# Nanobody design review: ABM domain-containing protein

The target was a bacterial ABM domain-containing protein.

Target sequence: MKRGGFRVLIAYVAVNVLPEKRIEFEQTVLSLQQEFCMITDCLNYNIYKGTDGNTAYFLISEWQNQEALERHFQANSFDVLQGAINNLCEIPDVKFKIASLLENS

Starting nanobody, numbered sequentially: QVQLQESGGGLVQPGGSLRLSCTASESFDNILSMGWYRQISGKERELVARINFLEESIDYSDSVKGRFTITRDNTKNTVYLQMNSLKRGDTAVYYCNAFDYSVLRENNIWGQGTQVTVSS

Predicted starting complex, target first:
Amino acid sequence: MKRGGFRVLIAYVAVNVLPEKRIEFEQTVLSLQQEFCMITDCLNYNIYKGTDGNTAYFLISEWQNQEALERHFQANSFDVLQGAINNLCEIPDVKFKIASLLENS
Amino acid sequence: QVQLQESGGGLVQPGGSLRLSCTASESFDNILSMGWYRQISGKERELVARINFLEESIDYSDSVKGRFTITRDNTKNTVYLQMNSLKRGDTAVYYCNAFDYSVLRENNIWGQGTQVTVSS
């Protein structure tokens, strides 16, 4: 239990989507976003894309605690996300980071 | 992905102590949590102790609180479980576990398990 501030976990996934697959990728991740935003202790889950002509996409989410994030990674819906990345993206360019931030309460 | 190497199991009398070690093949940079589960014969695997690296918190099962202590040494990529005041009910196979997020799948990494037997 935190007493003056609390840590928020940020998960960051960066991918390069195959150009001809961008619409399919966007449709898939927007559908998944709706489900992911309903997860207990998921504070937000957002999808960003690069400016004109760019194939880069960023999935950025904030989590109340490590347990919630770990459950997310183990969920069947996350397996669908992994499948989308494997089939629709350039695999060598996938980047995955997790960080903690101390927030004022 | 990280590989885990466990050591330290064995036979001990009730009231005795053992120290388990689990060494990761890489630094903890891509590990979210690390710790120990156990499987008592005839039961499902259950949490014993876990360090949550980014939260900087530790979880213990109620059955081991006050008797077991989990610690880490980042310079050796190793997590230790100090087991004191051992009881016959602690007899189990103990598995090291790490949650490795260096890739997006198969995040739970398990050691091979080490037997801890508490008997007179």
């Amino acid at each position: 239990m935190k007493r003056g501030g609390f840590r928020v976990l940020i998960a960051y996934v960066a991918v390069n989507v195959l150009p001809e697959k961008r619409i399919e990728f966007e449709q898939t991740v927007l559908s998944l976003q709706q489900e992911f935003c309903m997860i207990t202790d998921c504070l937000n889950y957002n999808i960003y894309k690069g400016t004109d002509g760019n194939t880069a996409y960023f999935l950025i989410s904030e989590w109340q605690n490590q347990e919630a994030l770990e459950r997310h990674f183990q969920a069947n819906s996350f397996d669908v996300l992994q499948g989308a990345i494997n089939n629709l993206c350039e695999i060598p360019d996938v980047k995955f980071k997790i960080a903690s931030l101390l927030e004022n309460s | 992905q990280v590989q885990l190497q466990e050591s330290g199991g064995g036979l001990v009398q009730p009231g005795g102590s053992l120290r388990l070690s689990c060494t990761a093949s890489e630094s903890f940079d891509n590990i979210l949590s690390m710790g120990w589960y156990r499987q008592i014969s005839g039961k499902e695997r259950e949490l014993v102790a876990r360090i949550n690296f980014l939260e900087e918190s530790i979880d213990y099962s109620d059955s081991v609180k006050g008797r077991f202590t989990i610690t880490r040494d980042n310079t050796k990529n190793t997590v230790y479980l100090q087991m004191n005041s051992l009881k016959r009910g602690d007899t189990a196979v103990y598995y090291c576990n790490a949650f490795d997020y260096s890739v997006l799948r198969e995040n739970n990494i398990w050691g091979q398990g080490t037997q801890v037997t508490v008997s007179s």

All structures here were computed models of the complex, and all binding outcomes were predictions drawn from them rather than measurements.

## CDR1 and CDR2 at the Gln66–Glu70 helix

The first variant, p.Ser33Ala, removed a CDR1 hydroxyl that hydrogen-bonded to target Glu70. Predicted binding was about the same, and the starting design remained the baseline. Ala33 only grazed target Gln66 and Glu70, suggesting that the hydrogen bond had added little.

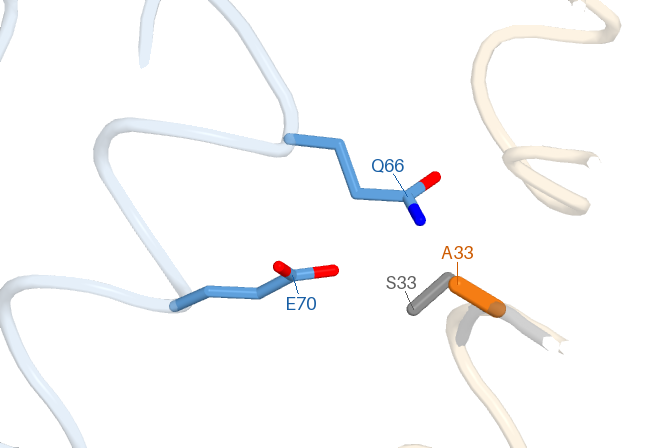
The p.Ser33Ala edit, with the old side chain in gray, the new one in orange, and target Gln66 and Glu70 in blue. Each close-up shows one of several predicted models, with close polar atoms joined by dashes; a bond that most other predictions lack is treated as absent in the text.

In p.Leu32Met/p.Asn52Arg, the original leucine lay against target Gln66, Glu70 and Ile98, and the CDR2 asparagine against Gln66. The pair performed much like the baseline in silico and was not kept. Met32 added target Leu69 and Phe73, while Arg52 formed a salt bridge with Glu70. Binder Ser33 and Arg50 lost their bonds to that glutamate, so gains and losses may have cancelled.

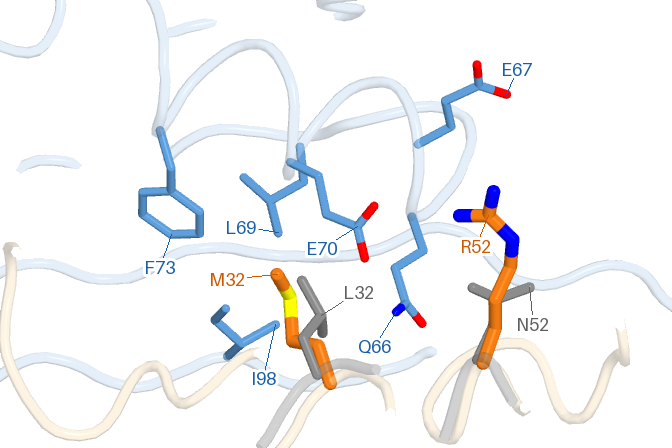
The p.Leu32Met/p.Asn52Arg edits among target Gln66, Leu69, Glu70, Phe73 and Ile98.

## The aromatic patch and adjoining strands

Two CDR3 edits came next, p.Tyr101Phe/p.Glu106Ala. The tyrosine had rested along target Phe96, Lys97 and Ile98, while the glutamate had no stable contact. This variant was predicted to bind better and became the baseline.

Phe101 sat among target Phe73, Phe78 and Phe96, and Ala106 also met Phe73. Shedding a hydroxyl and a charge plausibly suited this nonpolar patch, though neither edit could be credited alone. The gain came despite the loss of binder Arg50's salt bridge to target Glu70.

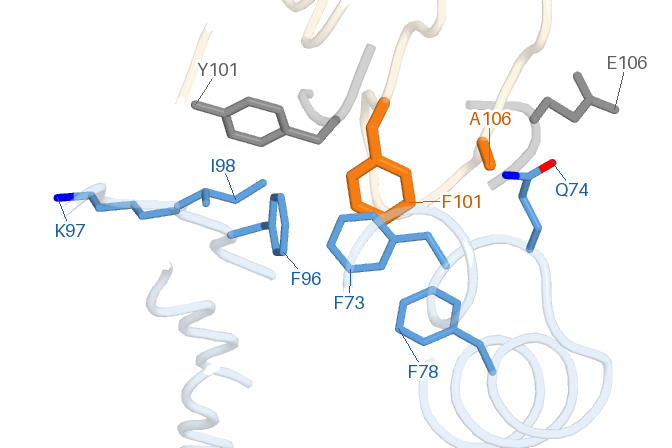
The p.Tyr101Phe/p.Glu106Ala edits with target Phe73, Phe78, Phe96, Lys97 and Ile98.

The variant p.Leu32Phe/p.Leu54Phe replaced two leucines whose backbones hydrogen-bonded to target Gln66. Leu54 also touched target Leu9 and Ile98 and made a backbone bond to Ser100. The result was a far poorer predicted binder and was dropped. The complex could not be modelled reliably, leaving the new contacts unknown. One or both rigid rings may have been too bulky.

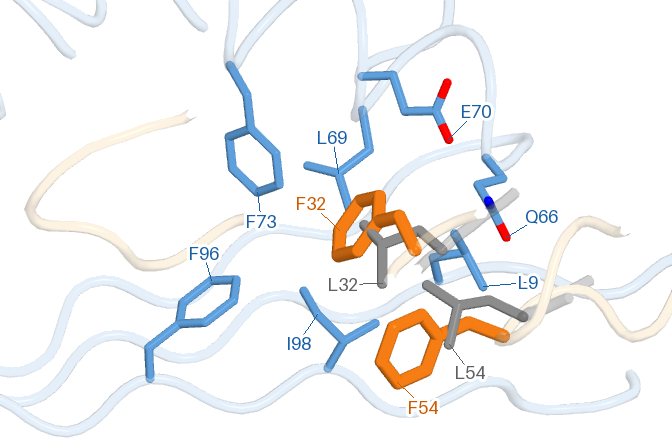
The p.Leu32Phe/p.Leu54Phe edits with target Leu9, Gln66, Phe73 and Ile98.

## Around target Gln66, Glu70 and Gln82

In p.Ser33Ala/p.Val103Asn, the serine bonded to target Glu70 was replaced again, along with a CDR3 valine that brushed target Gln82. This combination outperformed the baseline in silico, and both edits were carried forward.

Neither new residue made more than a glancing contact, but binder Arg50 regained its salt bridge with Glu70, which may explain the gain. The alanine edit had been neutral in the starting background and the asparagine edit was never tried alone, so their shares remained unresolved.

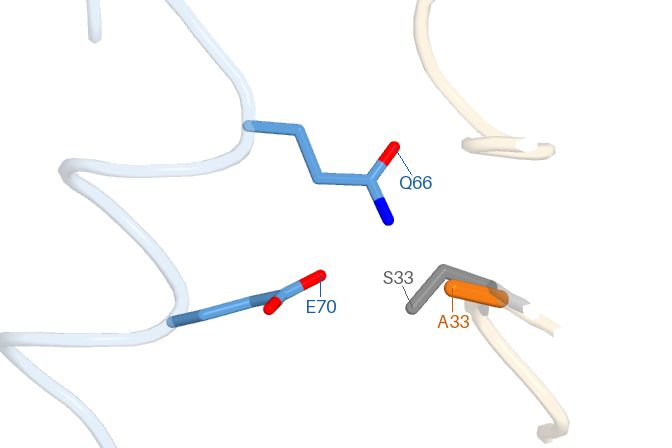
The p.Ser33Ala edit beside target Gln66 and Glu70.

The single edit p.Asn52Lys changed a CDR2 residue lying against target Gln66. It gave a better predicted binder, which became the baseline. Lys52 still touched Gln66, and the contacts did not explain the improvement. A positive charge near target Glu70 might have helped, although the earlier arginine, in a paired edit that cost Arg50 its salt bridge, had brought no net gain.

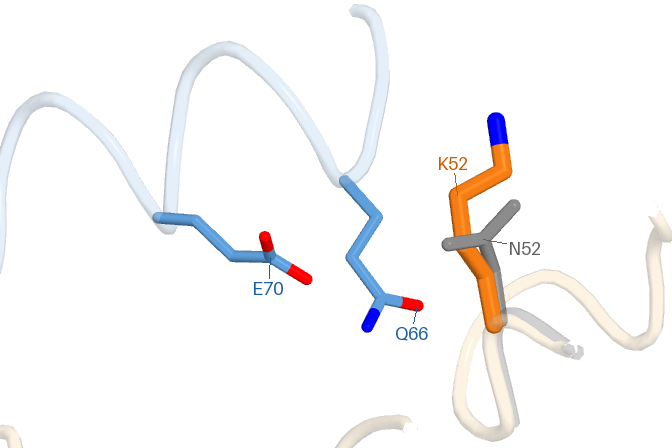
The p.Asn52Lys edit with target Gln66 and Glu70.

Neither serine replaced in p.Ser57Thr/p.Ser102Arg, one in CDR2 and one in CDR3, had a lasting target contact. The variant was predicted to bind far worse and was discarded. The new residues found no steady partners either. Binder Leu54 lost its hold on target Gln66, and binder Glu55 its backbone hydrogen bond to target Arg7, suggesting an indirect shift in how the loops sat.

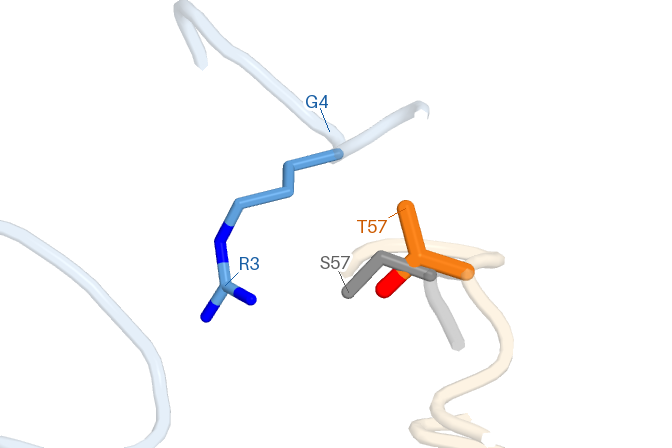
The p.Ser57Thr edit with target Arg3 and Gly4.

With p.Arg105Lys, one positive side chain replaced another that had only skimmed target Gln82. Predicted binding held level, and the baseline kept its arginine. Lys105 was equally peripheral, so the guanidinium group probably had no special role.

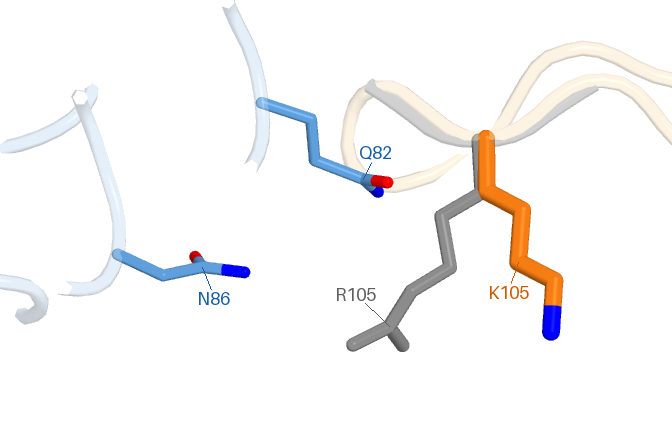
The p.Arg105Lys edit near target Gln82 and Asn86.

## The helix face from Glu70 to Gln74

The edit p.Ala106Met lengthened the small CDR3 side chain resting on target Phe73. It underperformed by a wide margin in silico and was not retained. Met106 reached both Phe73 and Gln74, but binder Glu55 lost its backbone bond to target Arg7. The extra bulk may have wedged against the helix and shifted the nanobody.

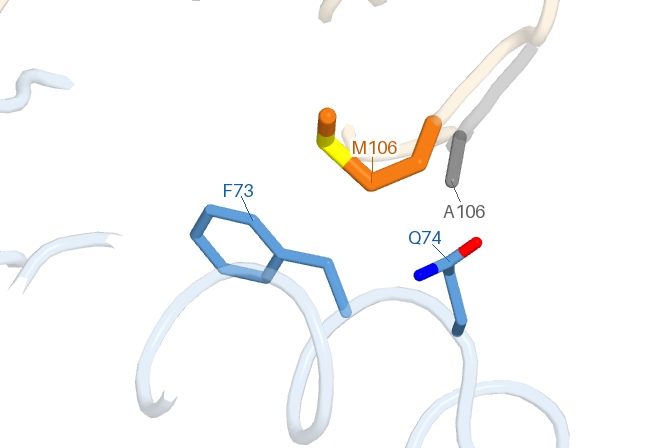
The p.Ala106Met edit with target Phe73 and Gln74.

In CDR1, p.Ala33His put a polar ring where alanine had lightly touched target Gln66 and Glu70. This variant was predicted to bind worse, so alanine stayed. His33 pressed against Glu70 and hydrogen-bonded to it, while binder Arg50 lost its salt bridge there and binder Glu55 its bond to target Arg7. Serine had shared Glu70 with Arg50 in the starting design, but the larger histidine probably crowded the arginine out.

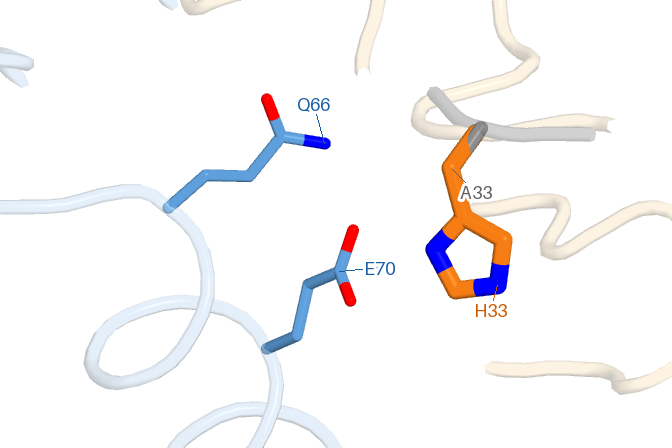
The p.Ala33His edit with target Gln66 and Glu70.

## CDR3 and the rim of the interface

The pair p.Ser57Thr/p.Asp100Glu made conservative changes at two binder positions without stable target contacts. It roughly matched the baseline in silico and was not adopted. Neither replacement engaged the target, consistent with both sites tolerating a small increase in size.

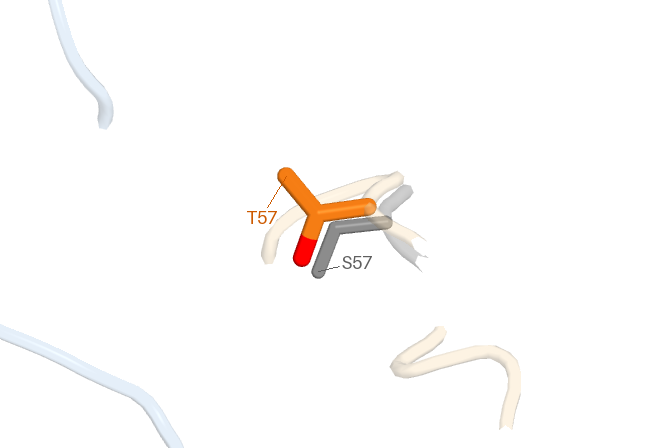
The p.Ser57Thr edit, with no target residue close enough to draw.

In p.Lys52Ser/p.Phe101Ala, the lysine touching target Gln66 and the ring among target Phe73, Phe78 and Phe96 were both shortened. The variant was a much poorer predicted binder, and the baseline stood.

Ser52 scarcely reached Gln66, and Ala101 kept only Phe73. Hydrogen bonds from binder Glu55 and Asn108 to target Arg7 and Gln74, respectively, also disappeared. Emptying the aromatic patch was a likely cost, but it could not be separated from losing the lysine.

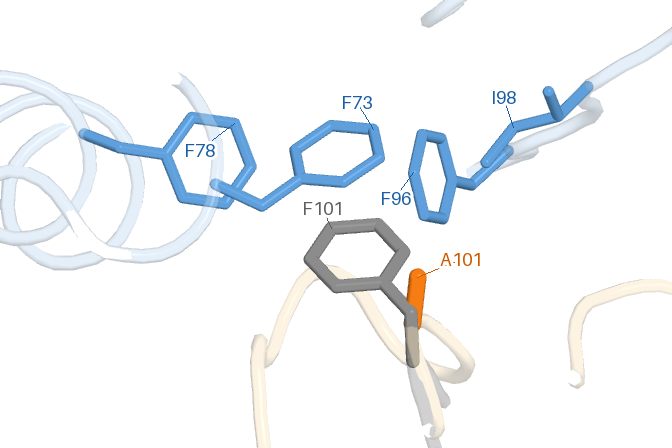
The p.Phe101Ala edit with target Phe73, Phe78, Phe96 and Ile98.

The edit p.Asn107Arg added charge at a CDR3 position with no regular partner on the target. It was predicted to bind about as well as the baseline and was left out. Arg107 also made no lasting contact, which probably explained the indifference.

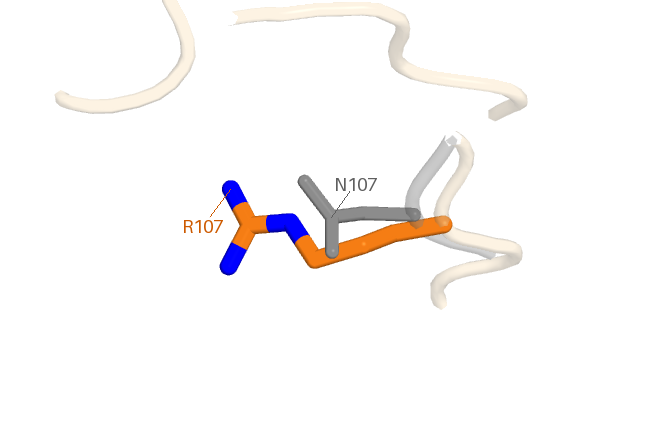
The p.Asn107Arg edit, with no target residue within drawing range.

Next, p.Ser57Thr was tried alone, again replacing a serine that did not steadily touch the target. Predicted binding was essentially unchanged, and Ser57 stayed. Thr57 gained no contact. Its neutrality pointed to p.Ser102Arg as the likely source of the earlier large loss, whether alone or in combination with the threonine.

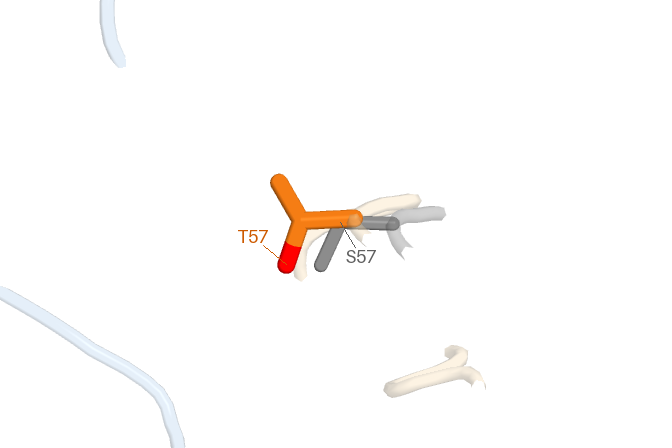
The lone p.Ser57Thr edit, with no target residue near enough to show.

## The strands and the Phe78–Ile85 helix

The edit p.Leu54Ile moved the branch point of a side chain nestled against target Leu9, Gln66 and Ile98. The variant was a comparable predicted binder, and leucine was retained. Ile54 kept those contacts and traded a backbone hydrogen bond to target Ser100 for packing against it. The site seemed to accept either aliphatic shape.

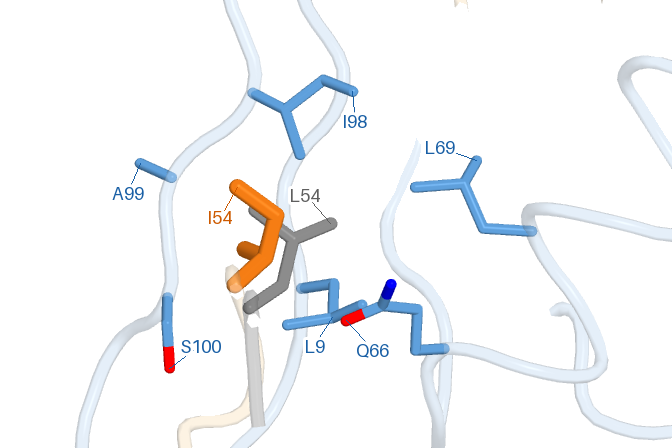
The p.Leu54Ile edit with target Leu9, Gln66, Ile98 and Ser100.

The variant p.Phe101His/p.Asn103Trp altered the ring contacting target Phe73, Phe78 and Phe96, together with the asparagine that grazed target Gln82. It underperformed heavily in silico and was set aside.

Trp103 spread across target Val13, Phe78, Gln82, Ile85, Val94 and Phe96. However, His101 touched only Phe73 and Ile98, and binder Leu54 and Glu55 lost backbone hydrogen bonds to target Gln66. The polar histidine may have suited the patch poorly, or the tryptophan may have levered CDR2 out of place.

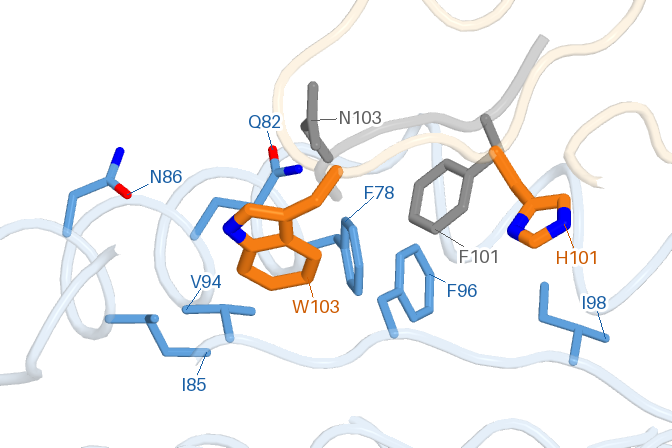
The p.Phe101His/p.Asn103Trp edits with target Phe78, Gln82, Ile85, Val94, Phe96 and Ile98.

## The whole interface

The best design carried p.Ser33Ala/p.Asn52Lys/p.Tyr101Phe/p.Val103Asn/p.Glu106Ala. It was predicted to bind far better than the starting nanobody, with moderate confidence in the modelled interface.

Final sequence: QVQLQESGGGLVQPGGSLRLSCTASESFDNILAMGWYRQISGKERELVARIKFLEESIDYSDSVKGRFTITRDNTKNTVYLQMNSLKRGDTAVYYCNAFDFSNLRANNIWGQGTQVTVSS

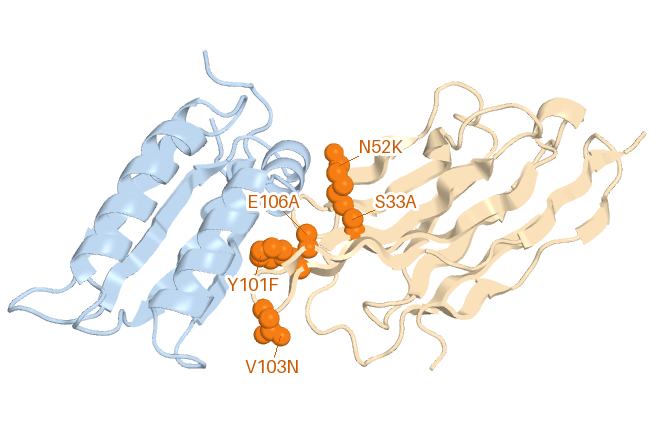
The final complex, with the target in pale blue, the binder in pale orange and side chains that differ from the start as orange spheres.

The predictions favored a nonpolar CDR3 face against target Phe73, Phe78 and Phe96, with phenylalanine at binder position 101 and a small alanine at 106. Binder Leu104 covered target Phe78, Ile85 and Phe96, while binder Phe99 and Asn108 engaged target Gln74, though these positions were never varied.

Around target Gln66 and Glu70, the favored binder had lysine at 52, leucine or isoleucine at 54, a flexible nonpolar residue at 32, and a small residue at 33 that left room for Arg50's salt bridge. Backbone hydrogen bonds from binder Leu32, Leu54 and Glu55 held target Gln66, and another linked Glu55 to target Arg7.

The models argued against bulk at binder positions 33 and 106, paired phenylalanines at 32 and 54, and probably arginine at 102. Both double edits that removed Phe101 also fared much worse. Added contacts did not improve predicted binding when CDR2 lost its backbone bonds to target Gln66 or Arg7.